Minibinder designs against a bacterial DUF1398 domain-containing protein

Target, a DUF1398 domain-containing protein: MNAIELVQGAMKKAEKIRPKVGGFPYLAECMREAGVLKNVWTLPVGQSTFWTSAGVISVTNSPMVSGFHEVPVFDQEALIKALRADQAGQTTFPEFLSATWEAGVISYEADFSERKVTYLGSQGESYVEAYPAVEIH

Starting binder: RREEIVRRIRELLERLARLAEEGDKEGFRRVLLEIFDAVEELVEEDDSPETEELLQRFKLRMIQLYAQIYSMSPQ

Folding the sequences together gives this model.
């Protein structure tokens, strides 16, 4: 199977089994089982990249920022507020992305084998959140 | 009736795109599951190289739209 099929198959399985709230660990475990190693979201350009055992695919959306912009200073407290609001179901994905950009995040990576998400700022700052393993069988 | 299934998938993908733009996760999930079923129906109907290439494009479009509406952040 190629990378497109690995990712699509993982999404298909996840959508059949994951709860409406707290569903990310289930999606992530479906990704890990399928051989998807990590996903990286690059905020300035709105790009989502999947690294898989069968190759790398990238999908693009409209850029979040255009023209000339200073990158906001990394603000971990603001980032945590954005994360908790999204985890509570209080934000849409575009609102979540906007809030993380305003908190100074330039990219974030979900590592499906280590079960952690790392948020990166422009000066080498990082914030890491782990998520639990779950049963998907 | 390969052509009818293909037309149905295209229409569902257009609907999926609007649902992603609106942020309607419940509607998105329902339509996405419909597309999964239609894709499976198409695979059973035709195994030609042309159909396989088309299926890859449909799957990539589904991934693109999925990434547009769901964060990869822990709960």
């Amino acid at each position: 199977m190629n990378a497109i099929e690995l990712v699509q198959g993982a999404m298909k399985k996840a959508e059949k089994i994951r709860p409406k709230v707290g569903g990310f660990p289930y999606l992530a475990e479906c990704m890990r089982e399928a051989g998807v190693l990590k996903n990286v979201w690059t905020l300035p350009v709105g790009q989502s990249t999947f690294w898989t055992s069968a190759g790398v695919i990238s999908v693009t959306n409209s850029p979040m920022v255009s023209g000339f912009h200073e990158v906001p200073v990394f603000d971990q407290e603001a980032l945590i507020k954005a994360l908790r609001a999204d985890q509570a179901g209080q934000t849409t994905f575009p609102e979540f992305l906007s809030a993380t950009w305003e908190a100074g995040v330039i990219s974030y990576e979900a590592d499906f084998s280590e079960r952690k998400v790392t948020y990166l700022g422009s000066q080498g700052e990082s914030y890491v959140e782990a998520y639990p393993a779950v049963e998907i069988h | 009736r390969r052509e009818e299934i293909v037309r149905r998938i295209r229409e569902l993908l257009e609907r999926l795109a609007r649902l992603a733009e609106e942020g309607d996760k419940e509607g998105f999930r329902r339509v996405l599951l419909e597309i999964f079923d239609a894709v499976e129906e198409l695979v059973e109907e035709d195994d030609s190289p042309e159909t396989e290439e088309l299926l890859q494009r449909f799957k990539l479009r589904m991934i693109q739209l999925y990434a547009q509406i769901y964060s990869m952040s822990p709960q």

All structures and binding effects described here were computed, not measured.

1. R29S/L33M/M72I. Binder Arg29, in helix 2, formed a salt bridge with target Glu15, which Leu33 only grazed; Met72, in the C-terminal loop, lay against target Phe24, Leu27 and Asn39. Predicted binding was lower, so the starting design remained the running best. Met33 added packing, but Ser29 gave up the charge pair and the shorter Ile72 lost target Leu27; either loss may have mattered.

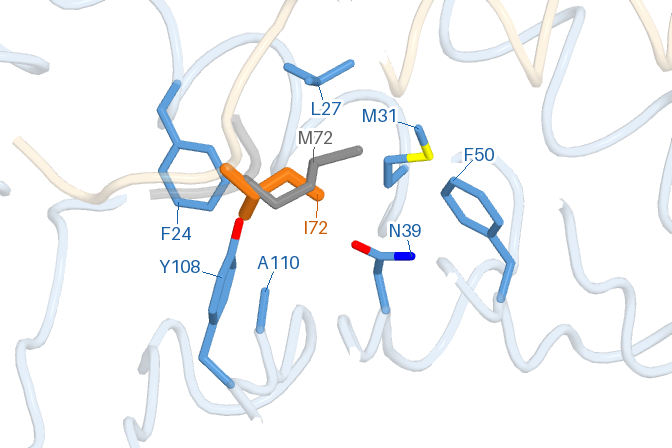
M72I near target Phe24, Leu27 and Asn39, with the old side chain gray, the new one orange and target residues blue. Each close-up shows one of several predicted models, with close polar atoms joined by dashes; the text follows the consensus of the predictions, so the two can differ.

2. R2K/R18E/L32Y/K59F. Binder Arg2 and Arg18, in helix 1, had no lasting target contact; Leu32 brushed target Glu15, and Lys59, in helix 3, paired with target Glu5. The predicted interface was about as good as the running best's, which was retained. Tyr32 reached target Gln8, Met11 and Glu15, and Phe59 covered target Ile4 and Gln8, perhaps offsetting the salt bridges lost at binder positions 29 and 59.

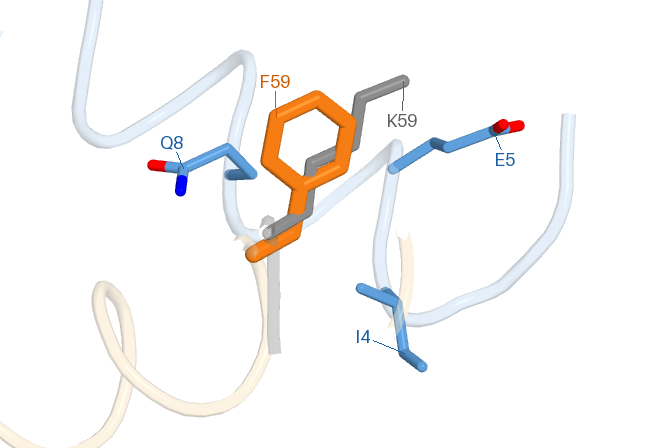
K59F beside target Ile4, Glu5 and Gln8.

3. F36N/Q56F/Y70Q/P74V. Binder Phe36 rested on target Gln8 and Lys12, Gln56 hydrogen-bonded to target Asn2 and Glu5, Tyr70 leaned on target Arg18, and Pro74 met target Phe24, Val117 and Tyr131. The variant was predicted to bind far less tightly and was dropped. It could not be placed reliably on the target, so contacts offered no explanation.

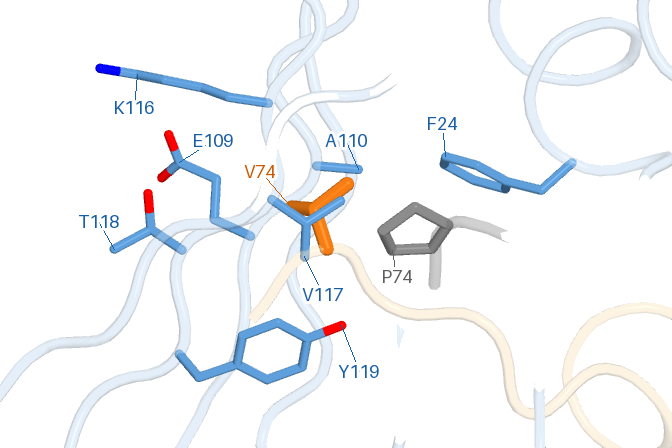
P74V, overlaid on the earlier design's pose, near target Phe24, Val117 and Tyr119.

4. E26T/Q56S/S73A/Q75P. Binder Glu26 paired with target Lys20, Gln56 bonded to target Asn2 and Glu5, and Ser73 and Gln75 skimmed the surface around target Phe24. Computed binding fell, and the swaps were discarded. Thr26 replaced the salt bridge with a hydrogen bond and Ser56 lost both bonds, plausible costs that the still marginal loop contacts did not repay.

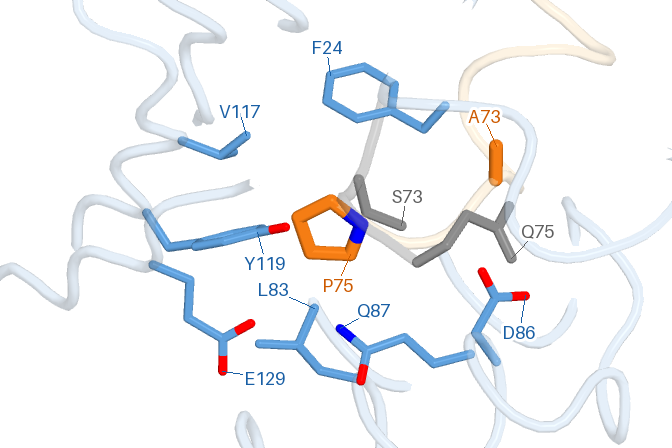
Q75P/S73A near target Phe24, Leu83 and Gln87, with the old binder overlaid on the new pose.

5. Q56N/K59Y/S73T/P74Q. Binder Gln56 and Lys59 both engaged target Glu5; Ser73 made little contact, while Pro74 packed on target Phe24, Val117 and Tyr131. The modelled interface was worse, leaving the running best unchanged. Thr73 found target Leu83, Val117 and Tyr119, but Gln74 touched only target Asp86. Neither Asn56 nor Tyr59 held target Glu5, which may have contributed.

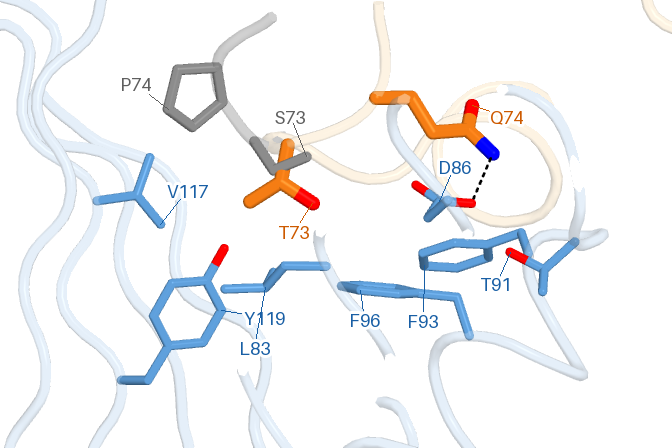
P74Q/S73T near target Leu83, Asp86 and Tyr119, with the old binder overlaid on the new pose.

6. E26R/K59E/I63L. Binder Glu26 and Lys59 paired with target Lys20 and Glu5, while Ile63 sat among target Ile4, Val7, Gln8, Met11 and Phe50. The complex was predicted to be far weaker and was set aside. The charge reversals were likely costly: Arg26 lost contact, and Glu59 put an acid beside target Glu5. Leu63 also traded target Ile4 and Gln8 for Val59.

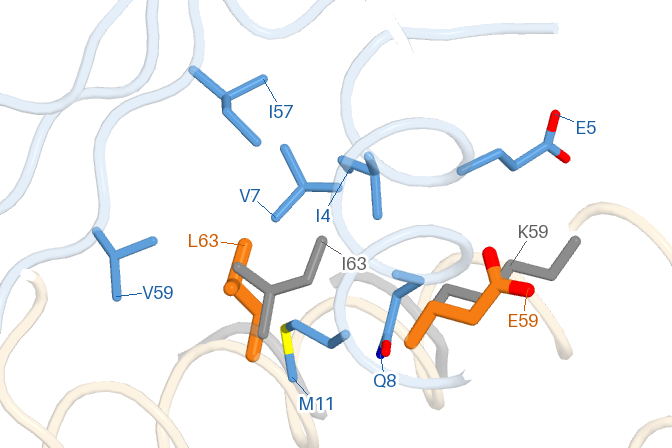
I63L/K59E beside target Ile4, Glu5, Gln8 and Met11.

7. R29K/L32A/Y70F/Q75H. Binder Arg29 bonded to target Glu15, Leu32 grazed it, Tyr70 lay on target Arg18, and Gln75 hovered near target Gln87. Expected binding declined, and nothing was kept. Phe70 retained its partner and His75 packed on target Asp86 and Gln87. Helix 2 may have been the problem: Ala32 lost contact, Lys29 merely packed, and Glu26 lost its salt bridge.

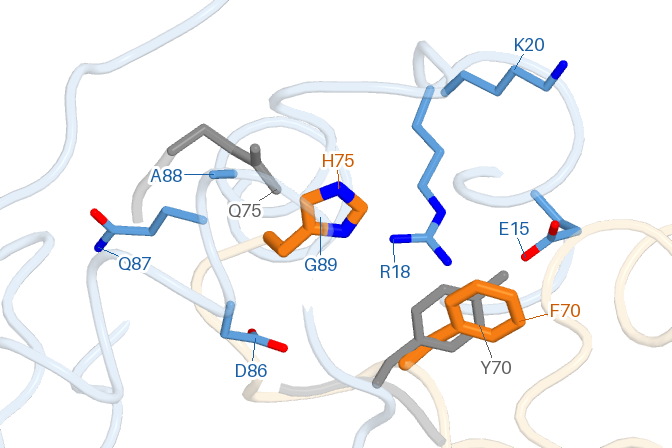
Q75H/Y70F near target Arg18, Asp86 and Gln87, with the old binder overlaid on the new pose.

8. E26W/I63V/Q68S/M72W. Binder Glu26 paired with target Lys20, Ile63 covered the patch around target Val7, Gln68 touched target Asn61, and Met72 met target Phe24, Leu27 and Asn39. The predicted interface was poorer, so the running best stood. Trp72 additionally reached target Trp41, Phe50, Tyr108 and Phe112. That apparently did not offset Trp26 losing the salt bridge and the smaller Val63 and Ser68 losing packing.

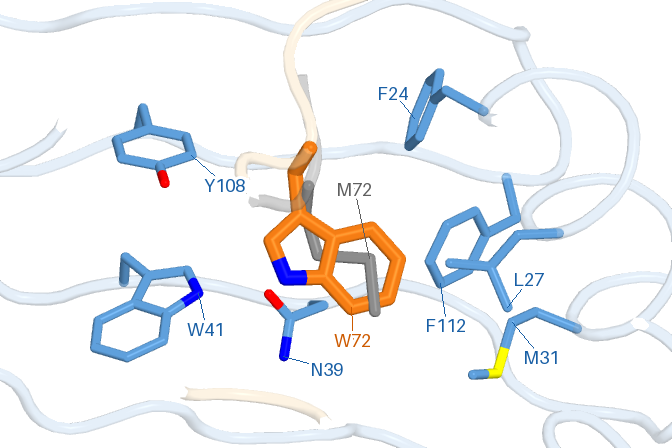
M72W among target Phe24, Leu27, Trp41 and Phe112.

9. E26Q/Y70E/S71A/Q75D. Binder Glu26 and Tyr70 met target Lys20 and Arg18, Ser71 rested on target Phe93 and Phe96, and Gln75 made only glancing contacts. The variant was computed to bind far less tightly and was abandoned. Glu70 gained a salt bridge to target Arg18, but Gln26 lost one, and Ala71 and Asp75 hardly engaged. Losing the ring at binder position 70 may have outweighed its new charge pair.

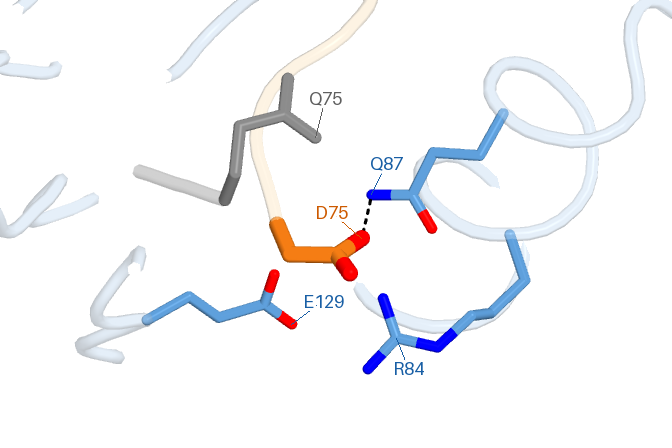
Q75D near target Arg84, Gln87 and Glu129, with the old binder overlaid on the new pose.

10. I63V/Y66R/Y70L. All three sites lay in helix 3: binder Ile63 covered the patch around target Val7, Tyr66 packed on target Met11 and Leu27 and bonded to target Glu15 and Arg18, and Tyr70 leaned on that arginine. Predicted binding dropped sharply, and the swaps were rejected. Val63 lost target Ile4 and Phe50, Arg66 lost both hydrogen bonds, and Leu70 shifted to target Glu15, suggesting a poorer fit along the helix.

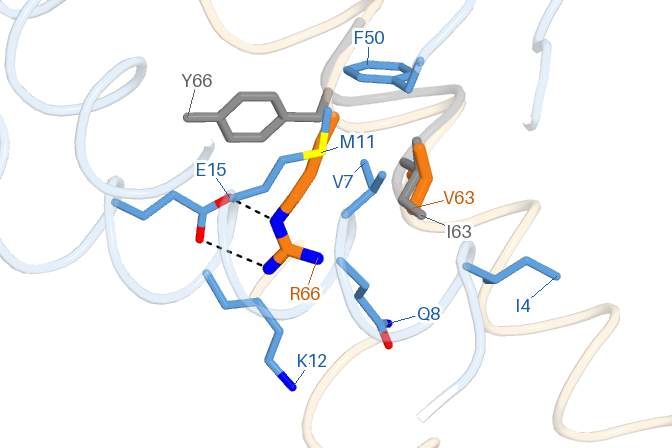
I63V/Y66R beside target Val7, Met11, Lys12 and Glu15.

11. E26D/K59R/A67L. Binder Glu26 and Lys59 paired with target Lys20 and Glu5; Ala67, in helix 3, scarcely reached target Trp41 and Val59. The modelled interface was better, and this variant became the running best. Both salt bridges survived, and Arg59 added hydrogen bonds to target Gln8. Leu67 packed on target Trp41, Phe50 and Val59, probably filling hydrophobic space that alanine left open, though its contribution was not isolated.

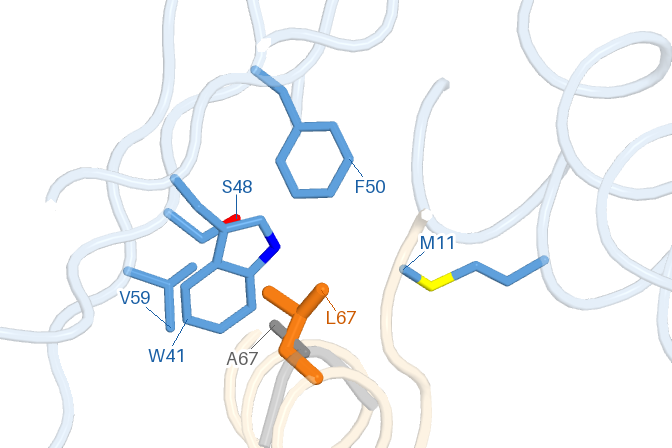
A67L among target Trp41, Phe50 and Val59.

12. R59T/Q68N/M72F/S73M. Binder Arg59 bonded to target Glu5 and Gln8, Gln68 brushed target Asn61, Met72 touched target Leu27, Asn39 and Phe112, and Ser73 met target Phe96. The complex was predicted to be much weaker, so the trial 11 design stayed. Asn68 gained a hydrogen bond and Phe72 and Met73 broadened their packing. However, Thr59 lost its polar bonds while binder Gln56 and Ile63 shed contacts, suggesting that this part of helix 3 had loosened.

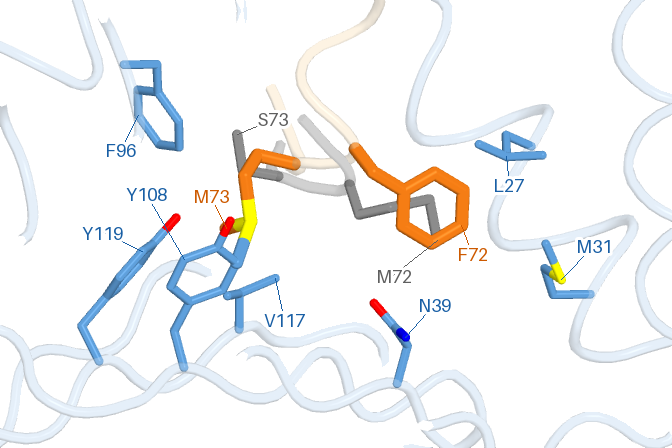
M72F/S73M near target Leu27, Met31, Phe96 and Tyr119.

13. R29Y/F36N/L67M/S71Y. Binder Arg29 bonded to the backbone of target Glu15, Phe36 covered target Gln8 and Lys12, Leu67 lay by target Trp41, and Ser71 bonded to target Asp86 and Tyr108. Computed binding was far lower, and the variant was dropped. Asn36 lost target Gln8, and Met67 traded target Val59 for Met11. Tyr29 and Tyr71 lost their hydrogen bonds, the latter perhaps being too bulky for its site.

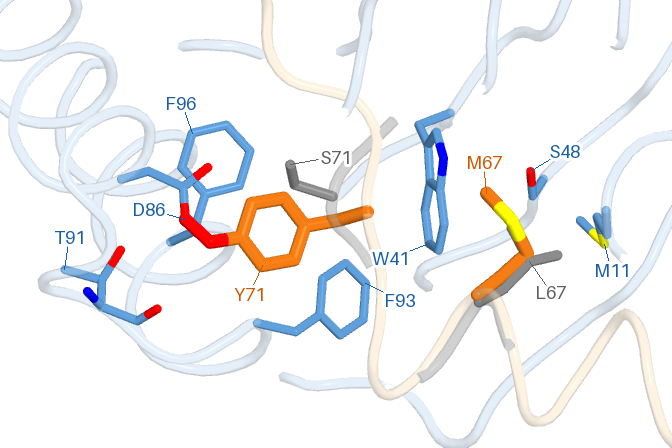
S71Y/L67M near target Trp41, Asp86, Phe93 and Phe96.

14. L33N/Q64M/Y70L. Binder Leu33 packed on target Lys16, Gln64 touched target Val59 and bonded to the backbone of target Thr60, and Tyr70 lay on target Arg18. The predicted interface was worse, and none of the swaps was adopted. Each removed something that may have counted: Asn33 lost contact, Met64 kept the packing without the hydrogen bond, and Leu70 left the arginine.

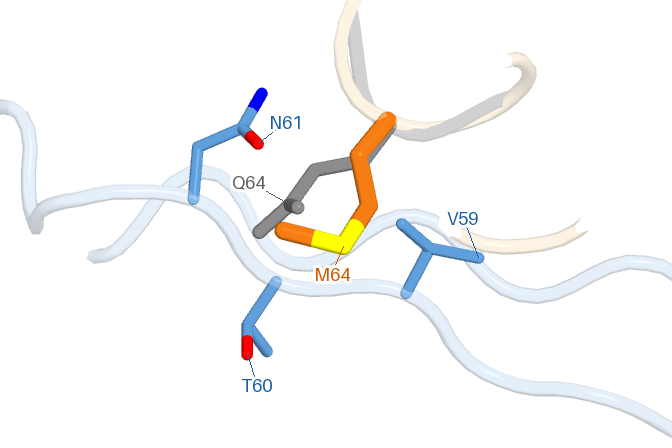
Q64M beside target Val59, Thr60 and Asn61.

15. L32F/R59H/P74M. Binder Leu32 grazed target Glu15, Arg59 engaged target Ile4, Glu5 and Gln8, and Pro74 packed around target Phe24. The variant was expected to bind about as tightly as the running best and did not replace it. His59 held only target Gln8, while Met74 kept target Phe24 and Tyr131. Phe32 gained packing on target Met11 and Glu15, possibly balancing the lost salt bridge.

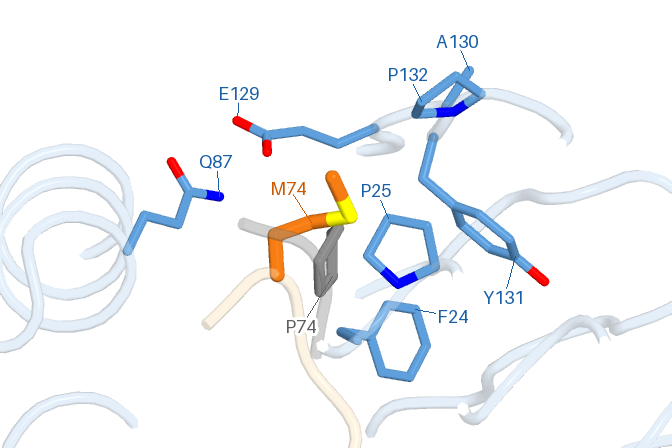
P74M near target Phe24, Gln87 and Tyr131.

16. E40Q/I69M/M72W. Binder Glu40, in helix 2, paired with target Lys12, Ile69 skimmed target Phe93, and Met72 met target Leu27, Asn39 and Phe112. Modelled binding was lower, so the running best held. Met69 changed little, and Trp72 again widened its contacts without an overall gain. The neutral Gln40 lost the salt bridge, a plausible cost, although tryptophan may also have fitted poorly.

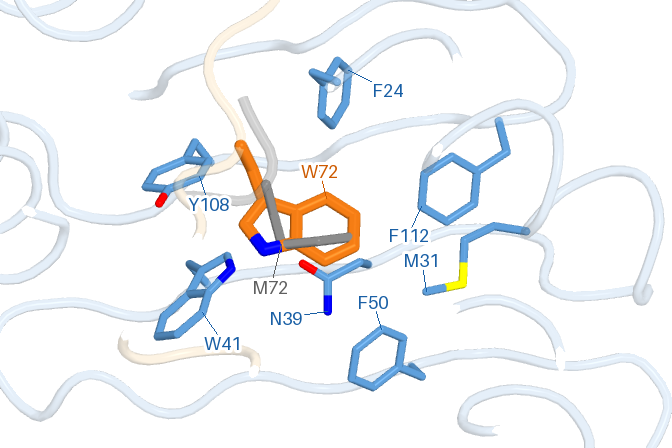
M72W among target Phe24, Asn39, Trp41 and Phe50.

17. L32F/F36A/S73H/Q75H. Binder Leu32 brushed target Glu15, Phe36 covered target Gln8 and Lys12, Ser73 touched target Phe96, and Gln75 met target Gly22 and Gln87. The computed interface was better, making this the running best. Ala36 kept only the lysine, but Phe32 packed on target Met11 and Glu15. His73 added target Leu83 and a hydrogen bond to Asp86, and His75 made backbone bonds with target Gly22 and Gly23. Better anchoring of both helix 2 and the loop may explain the gain.

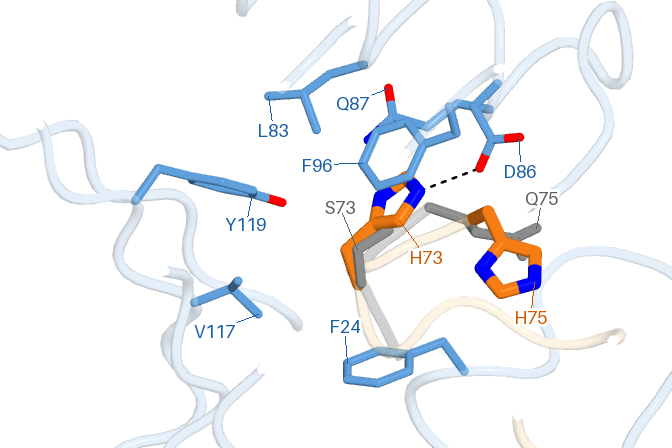
Q75H/S73H near target Leu83, Asp86, Gln87 and Phe96.

18. E40D/Y66H/S71G/H73D. Binder Glu40 paired with target Lys12, Tyr66 met target Met11, Glu15 and Leu27, and Ser71 and His73 both bonded to target Asp86. The variant was predicted to bind more tightly and became the running best. Asp40 and His66 preserved their contacts, and Gly71 made a backbone bond to target Tyr108. Asp73 packed on target Phe93 and Phe96 but sat beside the like-charged target Asp86. The contacts did not clearly explain the gain; glycine may have let the loop settle differently.

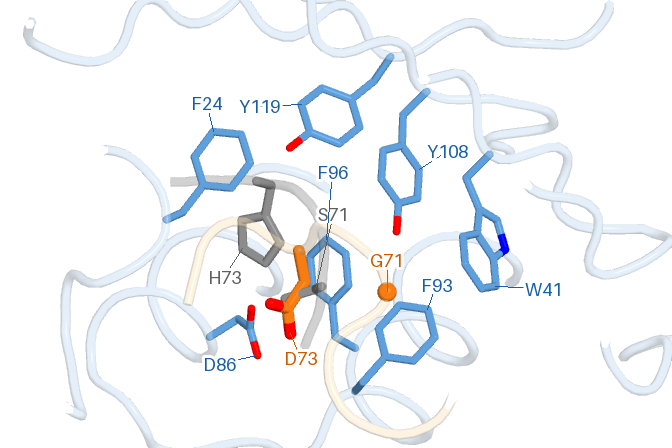
H73D/S71G near target Asp86, Phe93, Phe96 and Tyr108.

The trial 18 design was the best overall, combining the swaps of trials 11, 17 and 18, and was predicted to bind far better than the start.

Final binder: RREEIVRRIRELLERLARLAEEGDKDGFRRVFLEIADAVDELVEEDDSPETEELLQRFRLRMIQLHLQIYGMDPH

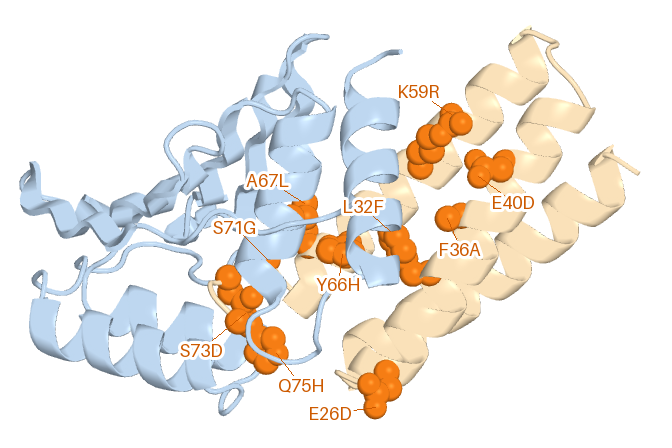
The final complex, with the target pale blue, the binder pale orange and side chains that differ from the start as orange spheres.

The predictions favored a hydrophobic center on helix 3, with binder Ile63 against target Ile4, Val7 and Met11, and Leu67 against target Trp41, Phe50 and Val59. Around it they favored matched charges: acids at binder positions 26 and 40 for target Lys20 and Lys12, and Arg59 for target Glu5, although that last salt bridge could be lost when packing was added. Rings suited binder positions 32 and 66, over target Met11 and Glu15, with position 66 also supplying a hydrogen bond. In the loop, the favored combination was a small residue at 71, a flexible Met72, Pro74 and His75.

Every variant that replaced binder Arg29, Gln56, Ile63, Tyr70 or Met72 fared worse in the predictions, as did those removing the acid at 26 or 40. Because swaps always came in groups, these were cautions rather than individual verdicts. The predictions argued against reversing the charges facing target Glu5 and Lys20, and against enlarging binder positions 71 or 72 simply to touch more of the target.